Mutating a minibinder against a YceI-like domain protein

The surface covered by this binder ran across a face of beta strands and the loops around it, with a greasy helix near the target's N-terminus on one side and a short helical stretch on the other. The target was a lipid/polyisoprenoid-binding YceI-like domain-containing protein from unclassified Deltaproteobacteria. All structures and binding effects here were computed, not measured, and could be mistaken.

Target sequence: MKKTRVFWGIAILIVTSSCFHGRSSSGVVGYRGQTVFLKKDLSYKVGVLPKEWRVLKTPVKAAAFHNDGSHATISTDAFCGASFEDLPLKTLTGHLFAGTSKHNVIKEDEFSLDGRGALRTISTGTVDGIALKFDSVVVKKNNCTFDFIYISPPENYDGGVADFENFYIGFSF

Starting binder, 76 residues: DEEEFEELEEELEELLEEAEDEENSEEIIKSFKKFLAKFIKVAAKALGENPDPPDEFWEVLFLLIIIFLQFFRRRQ

Predicted structure:
């Protein structure tokens, strides 16, 4: 067995074997087809992703997908309850990236998504010296806040972004 | 190398146990950043014996970034 494969196998096992039992404050409990399942028998629809996007096993309750060709990752999550309803979409977007350094907004677009105002933000930043490019969408509906995040190396951003667009455009709640 | 992986495993388990306690959100985020940096350092060292990171490196890296961002958001 190659040393590199053993290392990555162990790293994946460490992440997946960790339990966040008392930590499932996120609404997401599963994903199947184009449906993200939430607590209390709620669910929302997302767009279709091509076969190149593999579903990631994650210890946190979120739907996440990785594309080996572009090294891009898509994630979506939902938080339901009154605590987020009063915050502007720009503030909620800022919360997504508070852990990054040198965060720089390149573009913001307000648009309509599933009958509600949504905010798309294209930005760059670093995490421990790793340069990243982000594309995010935040929308509020029916006492829930939904986010969609696309992460890639900056040079690879264009490779998967159209798939990300199809993914969040298919949002329905 | 096996010792480094065992150390990472113990550190991650301790960090996740700490994360179950929502009282220390800023400290938890700092700890995840510290773990991510340590993971990257150990991974880079292991990869220094071979050229170019494998696809699994990017997959694990971005998975950890997603966990970090989702966790940090829940603490806001």

The binder had three helices, and the third made most of the starting contacts. Its F62 lay against target H71, L132, I151, S152 and P153, while its E59 and R73 formed salt bridges with target R54 and D147. The first two helices touched the target's N-terminal helix. Each design was made from the running best and compared with it.

According to the structural model, A37→K/F39→I/R74→N decreased binding to the target. The complex could not be placed reliably, so the new contacts were unknown. Before the change, binder A37 had grazed target D128, F39 had rested on target F7 and W8, and R74 had lain against target F79. Losing an aromatic ring or shortening the side chain at 74 could have cost contact area, but the three mutations could not be separated.

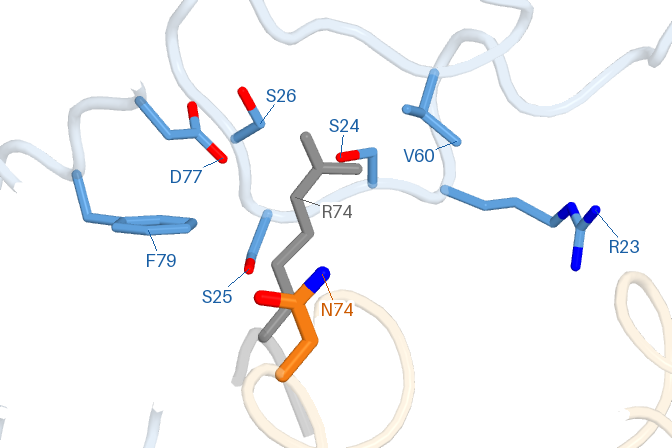
R74→N with the old side chain in gray, the new one in orange and target residues in blue, including S24, D77 and F79. These views use one predicted model apiece and draw its polar contacts as dashes; the discussion ignores those that don't recur across predictions.

When Q76→N was put into the binder, predicted affinity fell. This C-terminal glutamine had leaned on target H95, and with asparagine there was no dependable pose. Asparagine has the same amide on a chain one carbon shorter, so reach may have mattered, although an unreliable structure could not confirm that.

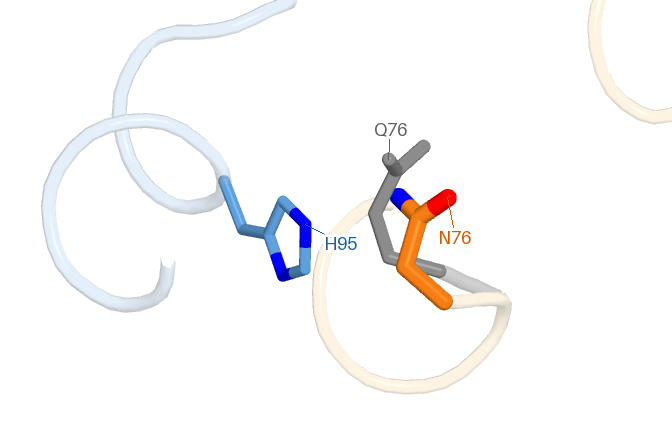
Q76→N beside target H95.

The binder bearing E9→K was predicted to engage the target about as tightly as the running best. Neither side chain at this first-helix position held a steady contact, which probably explains why reversing the charge did so little. The pose moved and binder V60 came off target W8, at no evident cost.

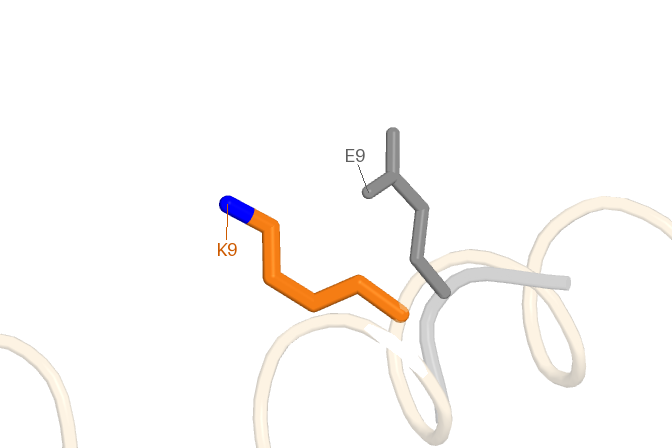
E9→K with the old binder laid onto the new pose and no target residue close enough to draw.

In the model, R75→D left binding essentially unaffected. This position at the end of the third helix had no lasting contact with the target as either arginine or aspartate. Neighbouring binder Q76 picked up target A98, but that was not enough to displace the starting design.

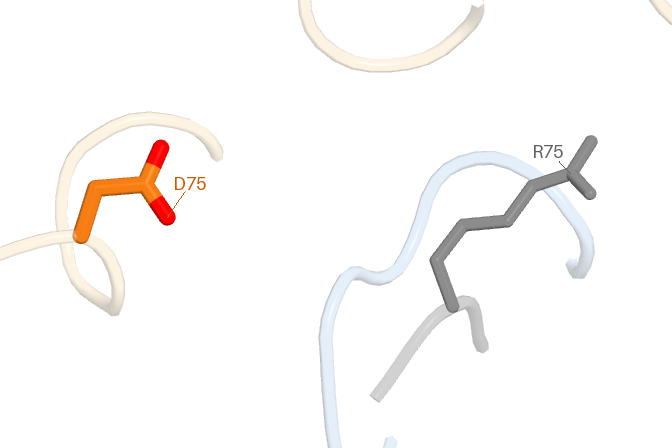
R75→D with the old binder laid onto the new pose and no target residue near enough to show.

With E49→R/F62→Y/R74→Y in the binder, computed affinity dropped. No trustworthy arrangement of the two chains emerged. Binder E49 had been in a loop without steady contacts, R74 had been on target F79, and F62 had filled the largely nonpolar patch around target L132, I151 and P153. A tyrosine hydroxyl there would need both room and a hydrogen-bond partner, making F62→Y a plausible culprit, though it was never tried alone.

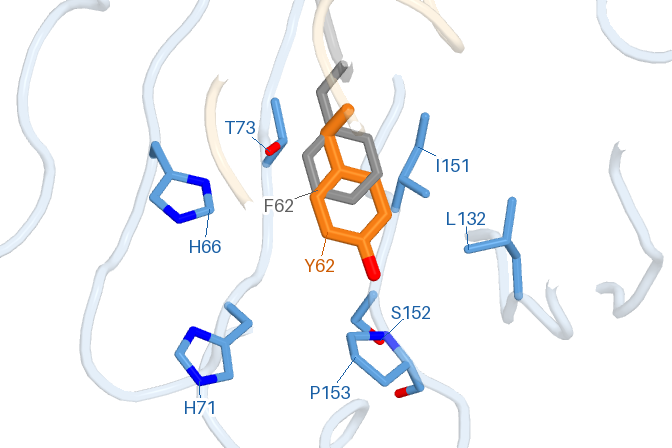
F62→Y among target H71, L132, I151 and P153.

The design carrying R75→W was expected to hold the target about as well as the running best. Even a large aromatic ring found no stable partner at 75, although binder R73 gained packing on target L92 and a hydrogen bond to its backbone. With positive, negative and aromatic side chains all faring alike, position 75 seemed to contribute little.

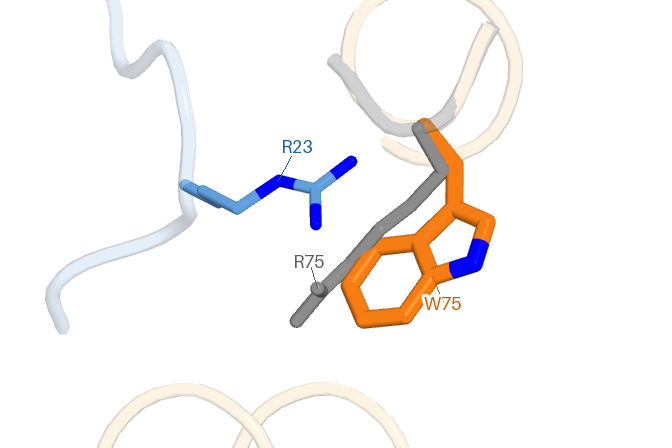
R75→W near target R23.

The model had L36→N/N50→Q/L64→M weakening binding. It could not settle on a pose. Binder L36 in the second helix had only brushed target D128, and neither N50 nor L64 had made steady contact, so the old interface explained little. Asparagine is polar and a poor helix former, and it may have unsettled the binder itself, but any of the three could have been responsible.

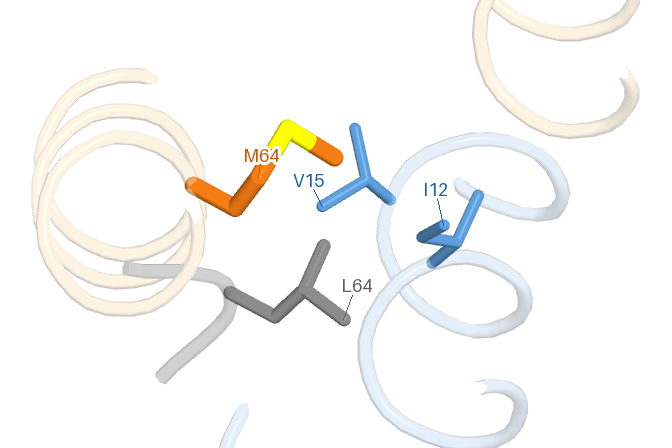
L64→M near target I12 and V15.

When L36→I went in alone, predicted affinity rose sharply. The isoleucine only skimmed target V127 and D128, hardly more than leucine had done, but the binder shifted on the target. Binder L16 reached target P59, and binder D55 packed on and hydrogen-bonded to target H66, while binder V60 left target W8 and binder R73 left target L96. Isoleucine branches closer to the backbone than leucine, so I would infer that it altered how the helices sat and that the benefit came from the new seating. This became the running best.

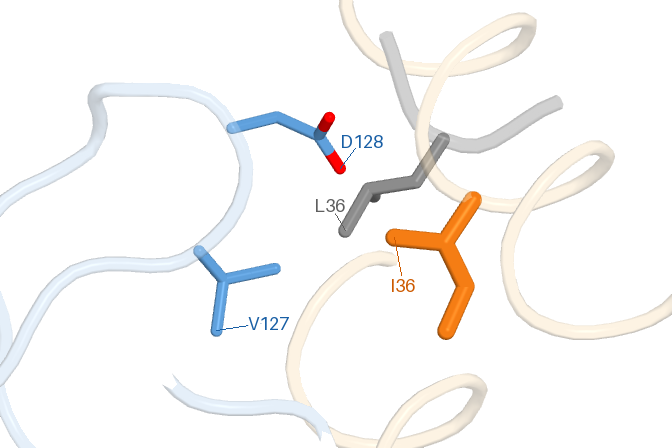
L36→I beside target V127 and D128.

The binder with Q70→H added was modelled as engaging the target more tightly than the running best. In the third helix, glutamine had touched target S26 and V60 and hydrogen-bonded to the backbone of target K61, whereas histidine kept only V60. Elsewhere binder F5 gained target A11, binder L61 gained target I130, and binder R73 traded target F84 and L92 for L96. The local contacts did not explain the improvement, so the wider repacking may have been the cause. The histidine was kept.

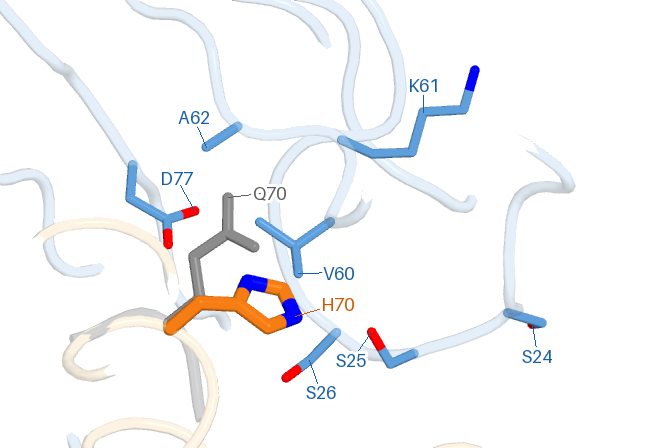
Q70→H with target S26, V60, K61 and D77 among the surrounding residues.

According to the model, E23→D/D55→P/I66→V greatly decreased binding. Binder loop position 23 had no steady contact before or after, and binder V66 sat on target S75 just as isoleucine had. The conspicuous change was at the start of the third helix, where D55 had hydrogen-bonded to target H66 and H71 despite the like charge of target D68 nearby. Proline cannot make those side-chain bonds and lost steady contact altogether, which made it the leading suspect. Binder F68 also came away from target A98.

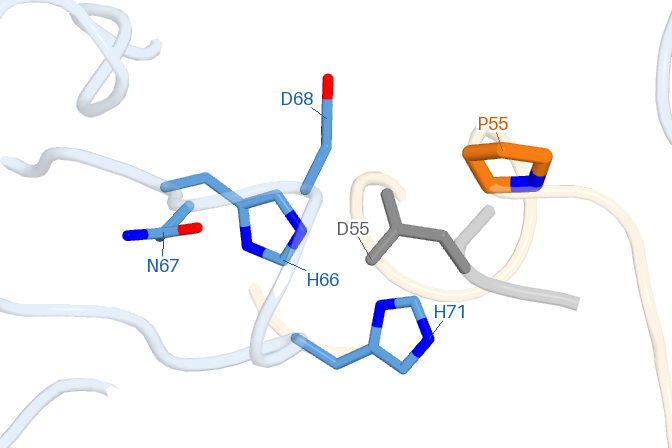
D55→P next to target H66, N67, D68 and H71.

Putting E20→A into the binder made predicted affinity fall steeply. This first-helix glutamate had packed against target R23, and alanine made no steady contact. The pose changed too, separating binder K33 from target G99, binder A46 from target F7 and binder P54 from target W8. A long acidic side chain is a natural neighbour for arginine, and the scattered losses suggested that it had helped hold the whole binder in position.

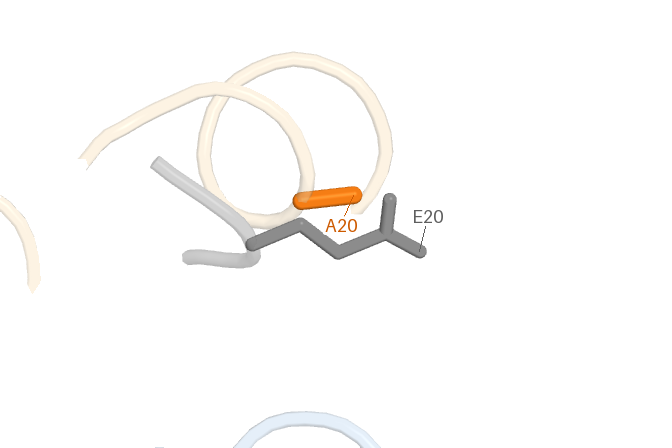
E20→A with the old binder laid onto the new pose and no target residue within drawing range.

The binder bearing I66→V/F72→L/R74→E was predicted to grip the target more tightly than the running best. All three sat in the third helix. V66 stayed on target S75, and L72 only grazed target H95, L96 and G99, where phenylalanine had packed on H95 and A98. E74 gave up arginine's salt bridge with target D77, but kept target F79 and gained a hydrogen bond to target S24.

Farther away, binder E20 gained target G22 and a hydrogen bond to the backbone of target R23, and binder I29 met target A98, while binder I40 and F68 lost target V127 and A98, respectively. A firmer hold on the loop containing target G22 to S24 could account for the gain, though no single mutation could be credited. All three were carried forward.

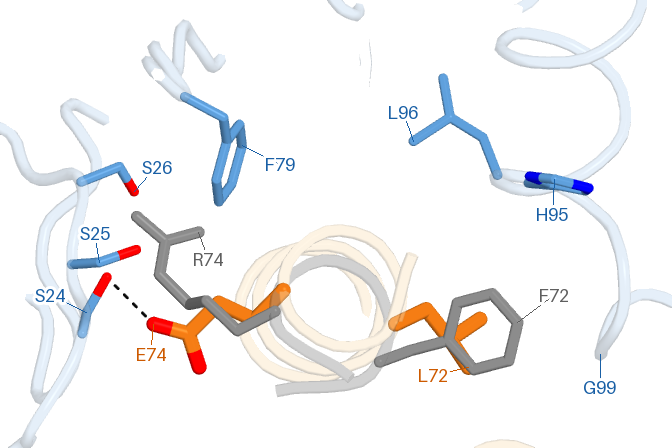
R74→E and F72→L with target S24, F79, H95, L96 and G99 among the residues shown.

In the structural model, L16→F reduced binding. The larger ring in the first helix kept leucine's contacts with target F20 and P59 and added target S18. However, binder E20 lost its hold on target G22 and R23, including the backbone hydrogen bond. Binder E23 formed a salt bridge with target R23 and binder R75 packed on it, apparently without making up the difference. The extra bulk probably disturbed the fit against this loop, in keeping with the result of removing the glutamate at 20.

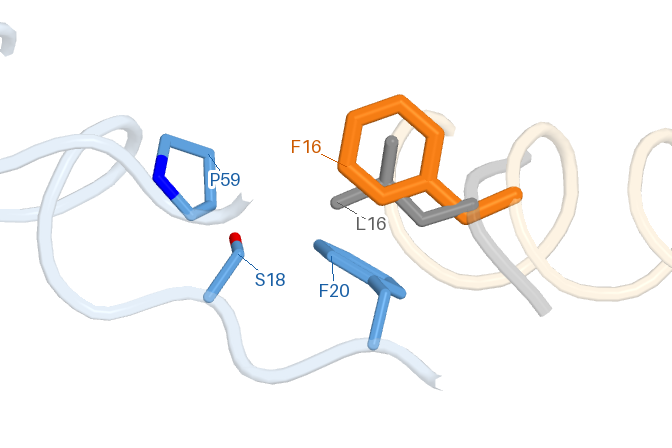
L16→F against target S18, F20 and P59.

When E23→D was introduced by itself, computed affinity held about level. Neither acid touched the target steadily. Binder E2 gained target I10, while binder L69 and Q76 lost target L96 and F84, respectively, and the running best stayed. Since E23→D was tolerated here and I66→V had been part of an improvement, D55→P looked still more likely to have caused the earlier large drop, although the backgrounds differed.

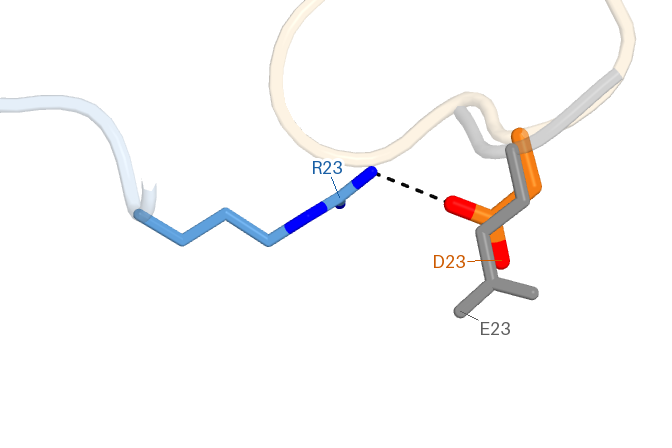
E23→D near target R23.

The binder carrying I65→V was expected to bind about as tightly as the running best. Both side chains packed on target I151 from the third helix, so the missing methyl group seemed dispensable. Binder A46 slipped off target F7, and the mutation was not kept.

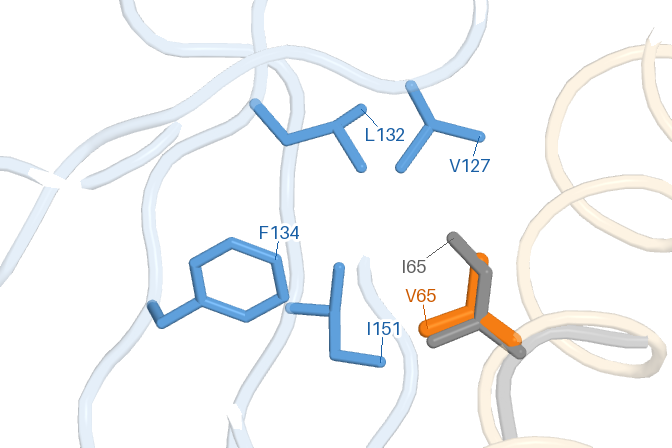
I65→V among target V127, L132, F134 and I151.

The best design overall combined L36→I, I66→V, Q70→H, F72→L and R74→E. It was predicted to bind far better than the start, and its interface was modelled with confidence.

Final binder: DEEEFEELEEELEELLEEAEDEENSEEIIKSFKKFIAKFIKVAAKALGENPDPPDEFWEVLFLLIVIFLHFLRERQ

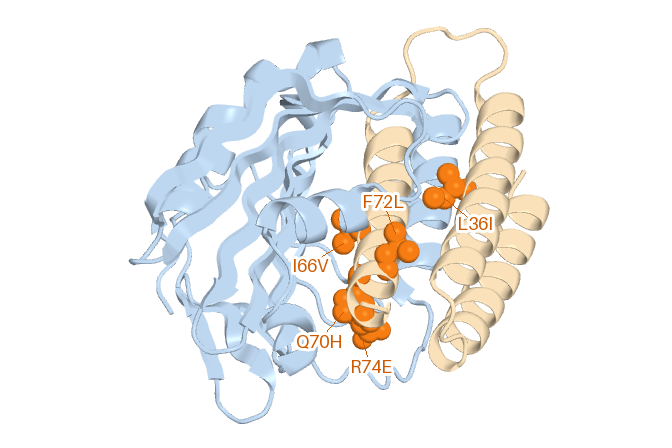
The whole final complex, with the target in pale blue, the binder in pale orange and side chains that differ from the start as orange spheres.

For this target, the predictions favored a nonpolar centre with well-placed polar groups around it. In the final model, binder W58, F62, V65 or I65 in its variants, V66 and L69 covered the strand face, while binder F5, F39, L47 and F57 gathered around target W8. Most of those positions were never mutated, so their importance was inferred from contacts. Isoleucine or valine served at 65, isoleucine was strongly preferred to leucine at 36, and leucine was preferred to phenylalanine at 16.

Around that centre, the predictions favored glutamate at binder 20 against the target's R23 loop, aspartate at 55 for target H66 and H71, histidine at 70, which ended up hydrogen-bonded to target D77, and glutamine at 76 for target H95. Binder E74 reached target S24, and binder E59 and R73 kept their salt bridges with target R54 and D147. Binder positions 9, 23 and 75 tolerated the changes tried. The things to avoid were shortening 20 or 76, adding bulk at 16 and, less certainly because they came with other mutations, proline at 55 and tyrosine at 62.